Q: A lone arginine stands among the acidic and greasy side chains of this binding site. The target is a colicin D immunity protein domain-containing protein from Snodgrassella, and its partner is a 92-residue minibinder.

Target: MLKDNEEITISGENLIDALSIIEFFLISFKNITRYYYDNVYPDIDRVGYEKEIARFIDNKHLIQELARLRAILSENFNDELGIDDMDDIERAMEKIKYWEKPGD

Starting binder: SGVKLSDEQLKKVVAEVTEEAKKQGISLDVKKITNEVVKEVPPWSNEKWYLRLHIRRQGKKVLEKEGEYKKLPDESKKKIVQKLVSSIADAQ

The two are predicted to dock like this:
Amino acid sequence: MLKDNEEITISGENLIDALSIIEFFLISFKNITRYYYDNVYPDIDRVGYEKEIARFIDNKHLIQELARLRAILSENFNDELGIDDMDDIERAMEKIKYWEKPGD
Amino acid sequence: SGVKLSDEQLKKVVAEVTEEAKKQGISLDVKKITNEVVKEVPPWSNEKWYLRLHIRRQGKKVLEKEGEYKKLPDESKKKIVQKLVSSIADAQ
Repeated sequence: MLKDNEEITISGENLIDALSIIEFFLISFKNITRYYYDNVYPDIDRVGYEKEIARFIDNKHLIQELARLRAILSENFNDELGIDDMDDIERAMEKIKYWEKPGD
Repeated sequence: SGVKLSDEQLKKVVAEVTEEAKKQGISLDVKKITNEVVKEVPPWSNEKWYLRLHIRRQGKKVLEKEGEYKKLPDESKKKIVQKLVSSIADAQ
């Protein structure tokens, strides 16, 4: 890891923007779960929950907002390539195992 | 958006990666491999680390299907992958 990347300075405004994305989705998912699972005693509306989650993901643009969050968090890293032709973020992210098919 | 290559950019990628494959002692259909790789790079961002990461991941998957490539030493595989990644990413 480059010395410059051991500590990253982010503006407070950008950090609040990132936190706002996280907070919106965390609380919204909690509220959807509560509405369909905890507030319908004794029954759980699994079908309604599944439809609402899919609709929420699409209508609130979760994928695009996660991409924006990723851009905010990565923008101040020094992107100089190492001997392996990778920068520090690229090398770290190579370890991620993505879901690619059912069963993952 | 994923990776897009003009006809001129694709020709340059093919030339560079074909030369590297020859240095490693194998022959590859680089045009086919490159088209398969760029098709599968996920969209949504154009950060350099993101493009290189996903070009590398897809490149490894596509190249491991090639019989001559599978038999190469790890060091030779790395050189071909690195050339593929740099050639495609530099076109962006």

How do they meet?

A: Every structure and binding effect here is a prediction, with no experiment behind it. That arginine is the target's Arg70, contacted by the binder's Ser45, Trp49 and Tyr50. The binder's third helix supplies most of the interface. Each candidate is compared with the template, meaning the best design so far.

Q: Is the R57I candidate a stronger binder than the starting template?

A: No, it is predicted to be about equivalent. On helix 3, Arg57 hydrogen-bonds to the backbone of target Ile96 and rests against Tyr98, while isoleucine only grazes Tyr98. Binder Trp49 gains a hydrogen bond to target Ser74, which may offset the loss. The template stays.

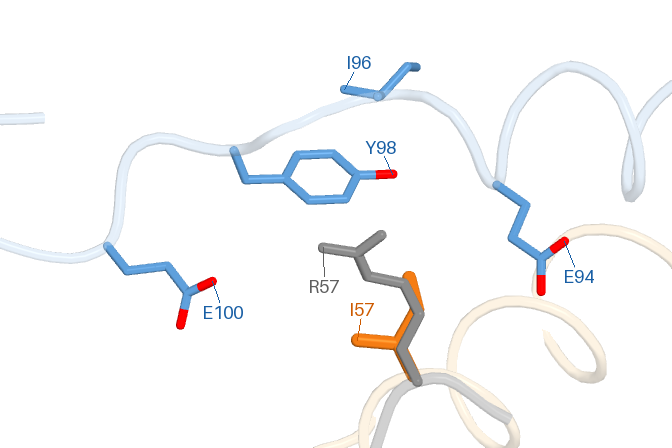
R57I near target Ile96 and Tyr98, with the old side chain gray, the new one orange and target residues blue. Here and below, any dashes link polar atoms that lie close in one sampled model; the description keeps to bonds found in a majority of the models.

Q: Does L53V reduce the binder's hold on the target?

A: Yes, the predicted hold is reduced. Leu53, in helix 3, lies against target Met93 and Glu94, and with valine no reliable pose emerges. Valine is shorter and less comfortable in a helix, either of which could matter.

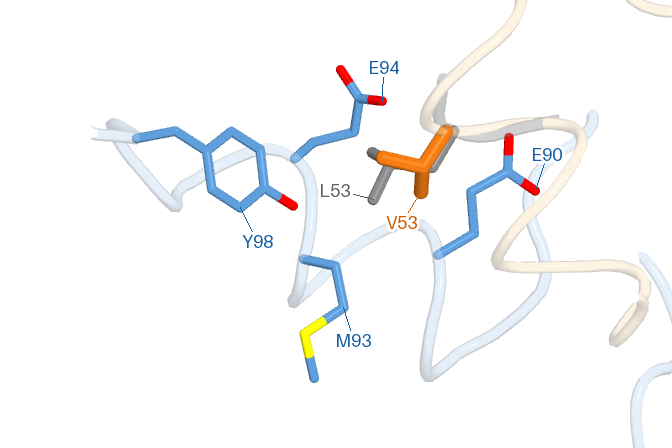
L53V beside target Met93 and Glu94.

Q: Does R56S tend to improve or spoil binding?

A: It is expected to spoil it badly. Arg56, one helical turn along, leans on target Met86 and forms a salt bridge with Glu90. The serine candidate cannot be placed with confidence, plausibly because a small neutral side chain has neither the reach nor the charge for this acidic patch.

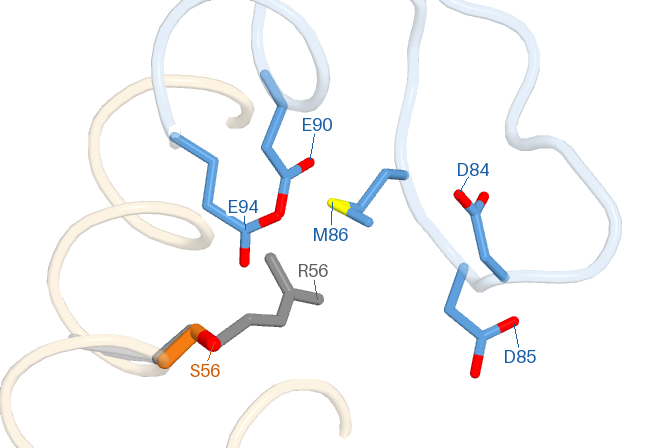
R56S laid onto the earlier design's pose, near target Met86 and Glu90.

Q: True or false: with L53Y, the binder no longer binds as well as the template.

A: False; it is modelled to bind about as well. Tyrosine keeps leucine's contacts, adds packing on target Tyr98, and hydrogen-bonds to that residue and the Met93 backbone. Elsewhere, gains come with losses, including the salt bridge from binder Arg52 to target Asp87. A larger side chain apparently fits without net benefit, so leucine stays.

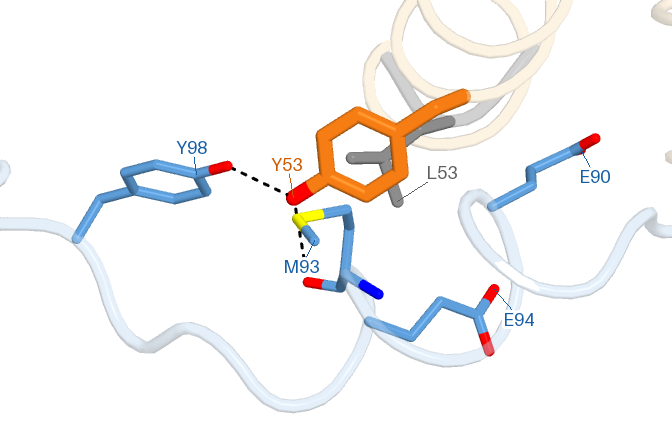
L53Y with target Met93, Glu94 and Tyr98.

Q: Is the K48R candidate a stronger binder than the template?

A: Yes, it is predicted to be stronger, and it becomes the template. Lys48 on helix 3 hardly reaches target Asp79. Arginine forms a salt bridge with it, hydrogen-bonds to its backbone and lies against Leu81, so its broad charged tip may suit this target loop. Binder Arg52 also trades its Asp87 bridge for contacts with target Leu81 and Asp85, and binder Trp49 bonds to target Ser74.

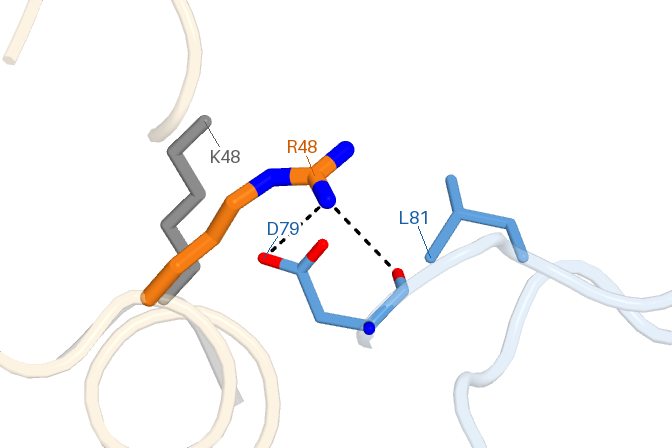
K48R beside target Asp79 and Leu81.

Q: Does S45A loosen the hold?

A: No, the computed hold becomes firmer, and the swap is kept. Ser45, in the loop before helix 3, hydrogen-bonds to target Arg70, which alanine merely brushes. Arg70 instead engages the backbone of binder Trp44 and forms a salt bridge with binder Glu47, which also bonds to the backbone of target Ala71. Giving up one hydrogen bond seems to allow a better arrangement.

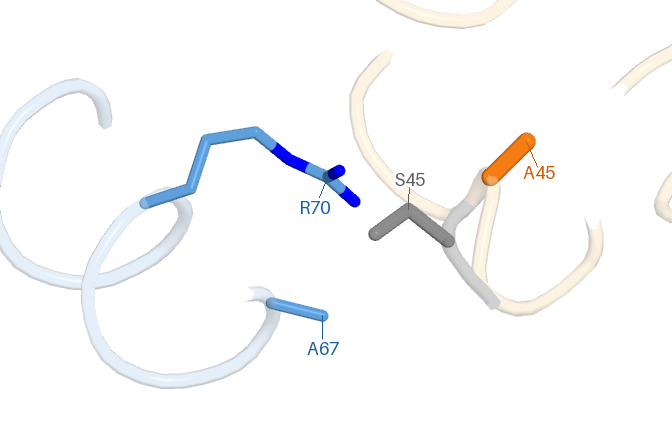
S45A near target Ala67 and Arg70.

Q: Do W49Y and R57M together improve or spoil binding?

A: They are predicted to spoil it severely, leaving no dependable pose. In the template, Trp49 nestles among target Arg70, Ser74, Ile89 and Met93, while Arg57 meets target Ile96 and Tyr98. Since position 57 tolerates isoleucine, losing the large tryptophan ring is the likelier cause, but neither swap is tested alone.

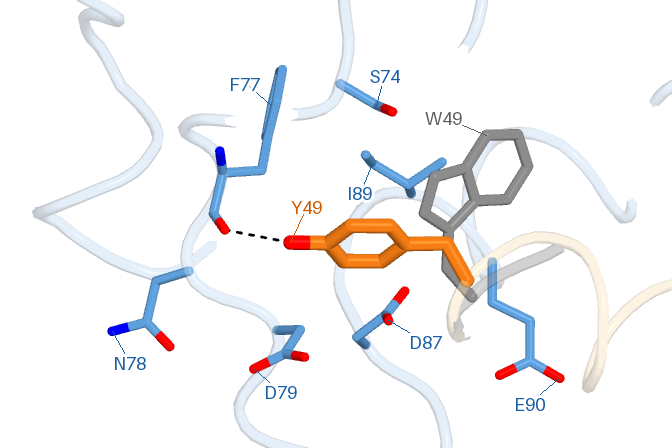
W49Y among target Ser74, Ile89 and Glu90.

Q: True or false: with W44E and P73S, the binder falls short of the template.

A: True, it is modelled to bind far less well, and its placement is uncertain. The binder's loop residue Trp44 covers target Ile63 and Gln64, whereas Pro73, in another binder loop, makes no lasting target contact. A charge beside greasy Ile63 could be costly, though removing proline might also unsettle the binder.

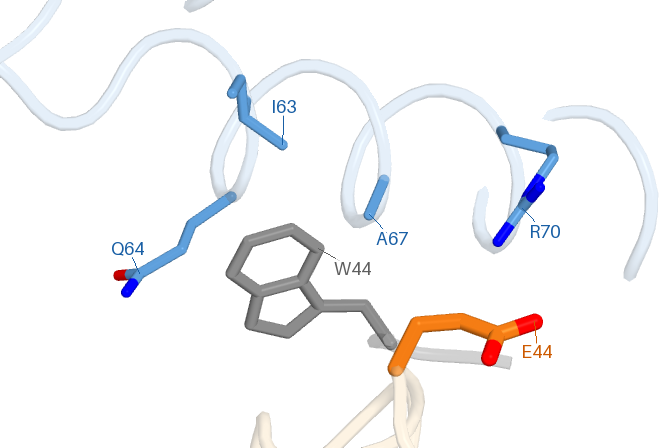
W44E near target Ile63, Gln64 and Arg70.

Q: Is the candidate with W44F and Q82S a stronger binder?

A: Yes, stronger by prediction, and both swaps enter the template. Phenylalanine preserves the packing against target Ile63 and Gln64 and the backbone bond to Arg70, suggesting that a smaller ring suffices. On binder helix 5, Ser82 keeps glutamine's contact with target Asp85 and adds a hydrogen bond to it. The credit cannot be divided between them.

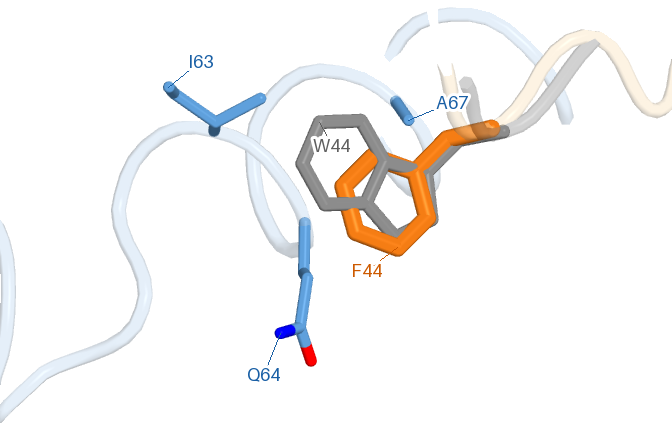
W44F beside target Ile63, Gln64 and Ala67.

Q: Does R48W reduce the hold?

A: Yes, the expected hold is reduced. In the current template, Arg48 only skims target Asp79, and tryptophan finds no steady partner. The contacts explain little, although losing a positive charge near an acidic loop may matter.

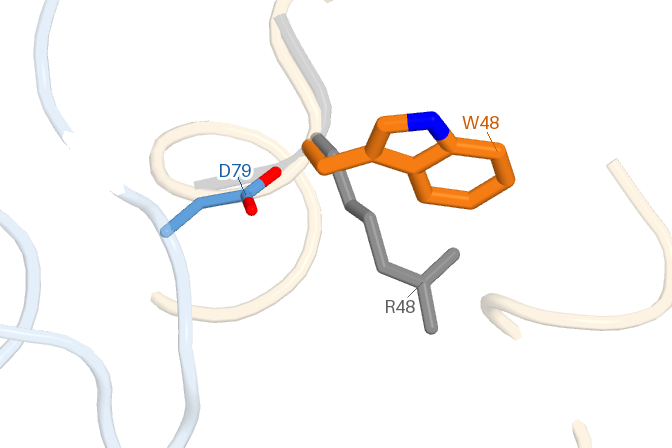
R48W with target Asp79.

Q: Does L53E tend to improve or spoil binding?

A: It spoils predicted binding greatly. Leu53 sits against target Glu90, Met93 and Glu94, and glutamate retains only Met93. Binder Arg57 gains bonds to the target backbone but loses its bridge to Glu100. An acid between two acids is probably repelled, a problem that leucine and tyrosine avoid.

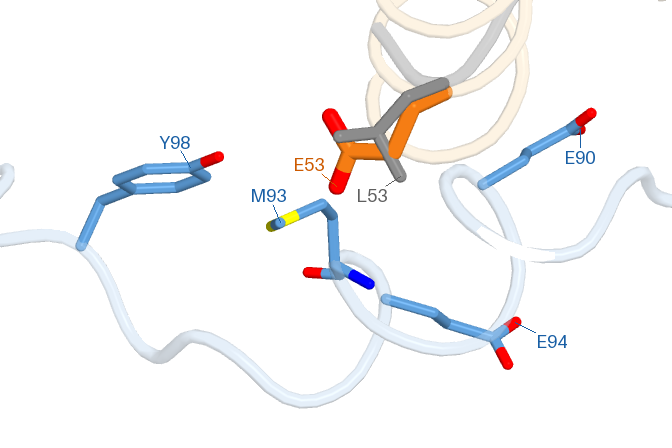
L53E among target Glu90, Met93 and Glu94.

Q: True or false: with A45F, the binder no longer matches the template.

A: True, it is computed to bind less well. Where alanine just brushes target Arg70, phenylalanine settles on Ala67. However, binder Phe44 loses contact with target Gln64, and binder Arg57 loses its Glu100 bridge. Despite new hydrogen bonds elsewhere, the extra bulk may disturb the loop's fit.

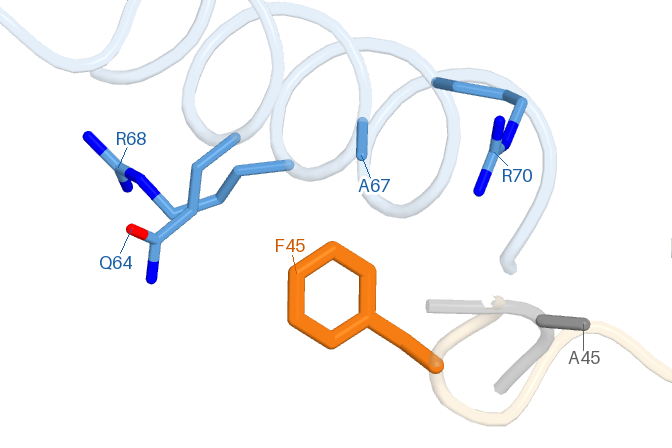
A45F near target Gln64, Ala67 and Arg70, with the old binder laid onto the new pose.

Q: Is the R48M candidate stronger than the template?

A: No, it is predicted to be much weaker. Methionine lacks even arginine's faint touch on target Asp79. Binder Arg52 and Arg56 also lose their salt bridges to target Asp85, with Arg52 turning to Asp87. As with tryptophan, the missing charge may count for more than the direct contact suggests.

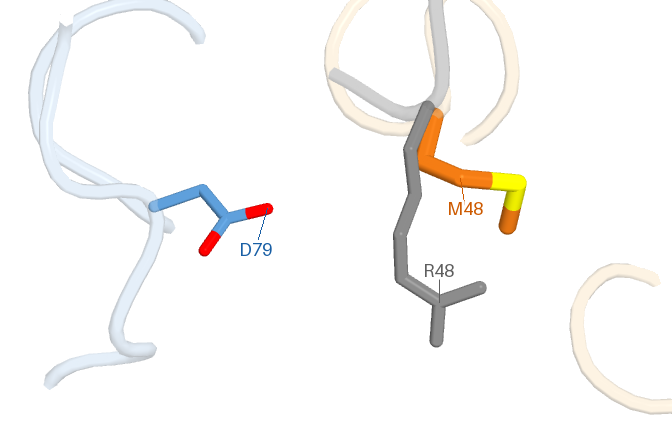
R48M with target Asp79.

Q: Do E47T and H54V together weaken the hold?

A: Yes, the modelled hold drops sharply, with no trustworthy pose. The swaps remove Glu47, which links the binder's loop to target Arg70 and Ala71, and His54 on helix 3, which rests on target Tyr98. Both replacements may be too short for those jobs, but their effects cannot be separated.

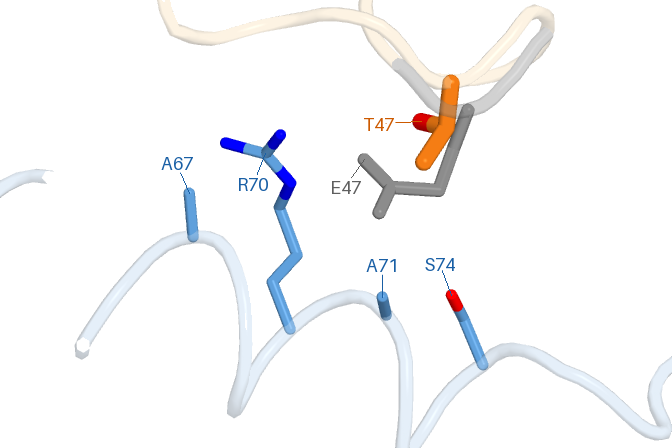
E47T laid onto the earlier design's pose, near target Arg70 and Ala71.

Q: Does E47Q with Y50F improve or spoil binding?

A: The pair is expected to spoil it. Gln47 still touches target Ala71 but loses the bond to its backbone, and the salt bridge to Arg70 becomes a hydrogen bond. On helix 3, Phe50 lies against Arg70 as tyrosine does. The contacts point toward position 47, though the missing tyrosine hydroxyl could contribute.

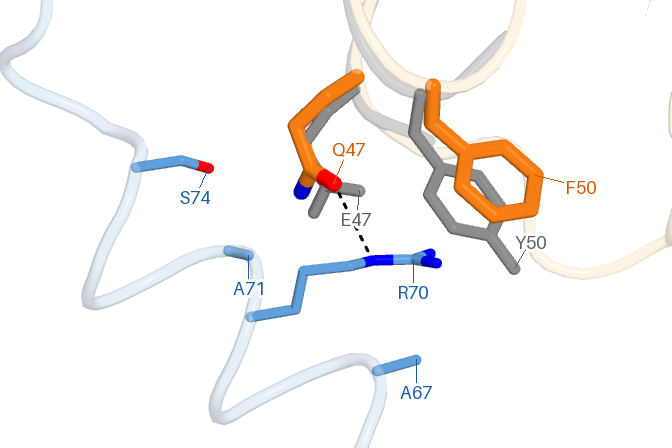
E47Q and Y50F beside target Arg70 and Ala71.

Q: True or false: with Y50D, the binder no longer binds as well as the template.

A: True, it is predicted to bind far less well. Asp50 keeps contact with target Arg70 and forms a salt bridge to it, but binder Glu47 loses its own. The binder seems to exchange one bridge for another while sacrificing a broad aromatic surface.

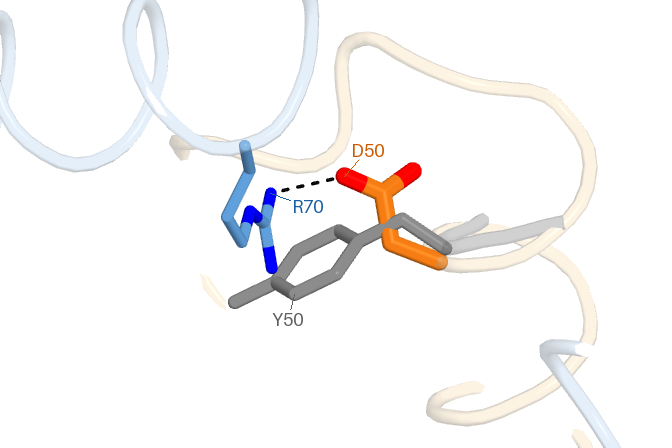
Y50D with target Arg70.

Q: Which design ranks best overall?

A: The template carrying W44F, S45A, K48R and Q82S. It is predicted to bind far better than the start, with a confidently modelled interface.

Final binder: SGVKLSDEQLKKVVAEVTEEAKKQGISLDVKKITNEVVKEVPPFANERWYLRLHIRRQGKKVLEKEGEYKKLPDESKKKIVSKLVSSIADAQ

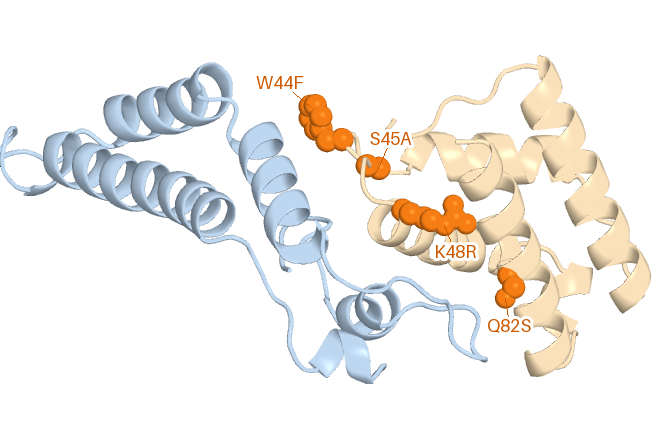
The whole final complex, with the target pale blue, the binder pale orange and side chains that differ from the start as orange spheres.

Q: What does this target want from a binder?

A: Around target Arg70, the predictions favor an aromatic ring at binder position 44, a small alanine at 45, glutamate at 47, tryptophan at 49 and tyrosine at 50, although the evidence for 44, 47 and 49 comes from paired swaps. Against target Met93, position 53 does best with a sizeable uncharged side chain such as leucine or tyrosine.

The target's acids call for positive partners: arginine at 48 near Asp79, arginines at 52 and 56 for Asp85 and Glu90, and lysines at 60 and 61 for Glu94 and Glu100. Of these, only 48 and 56 are tested by swaps. Binder Ser82 adds a hydrogen bond to target Asp85, while binder His54 and the more tolerant position 57 cover target Tyr98.

The predictions disfavor bulk at 45, greasy neutral residues at 48, acids at 50 or 53, and short side chains at 53 or 56. They also suggest weighing each new contact against what its neighbours give up.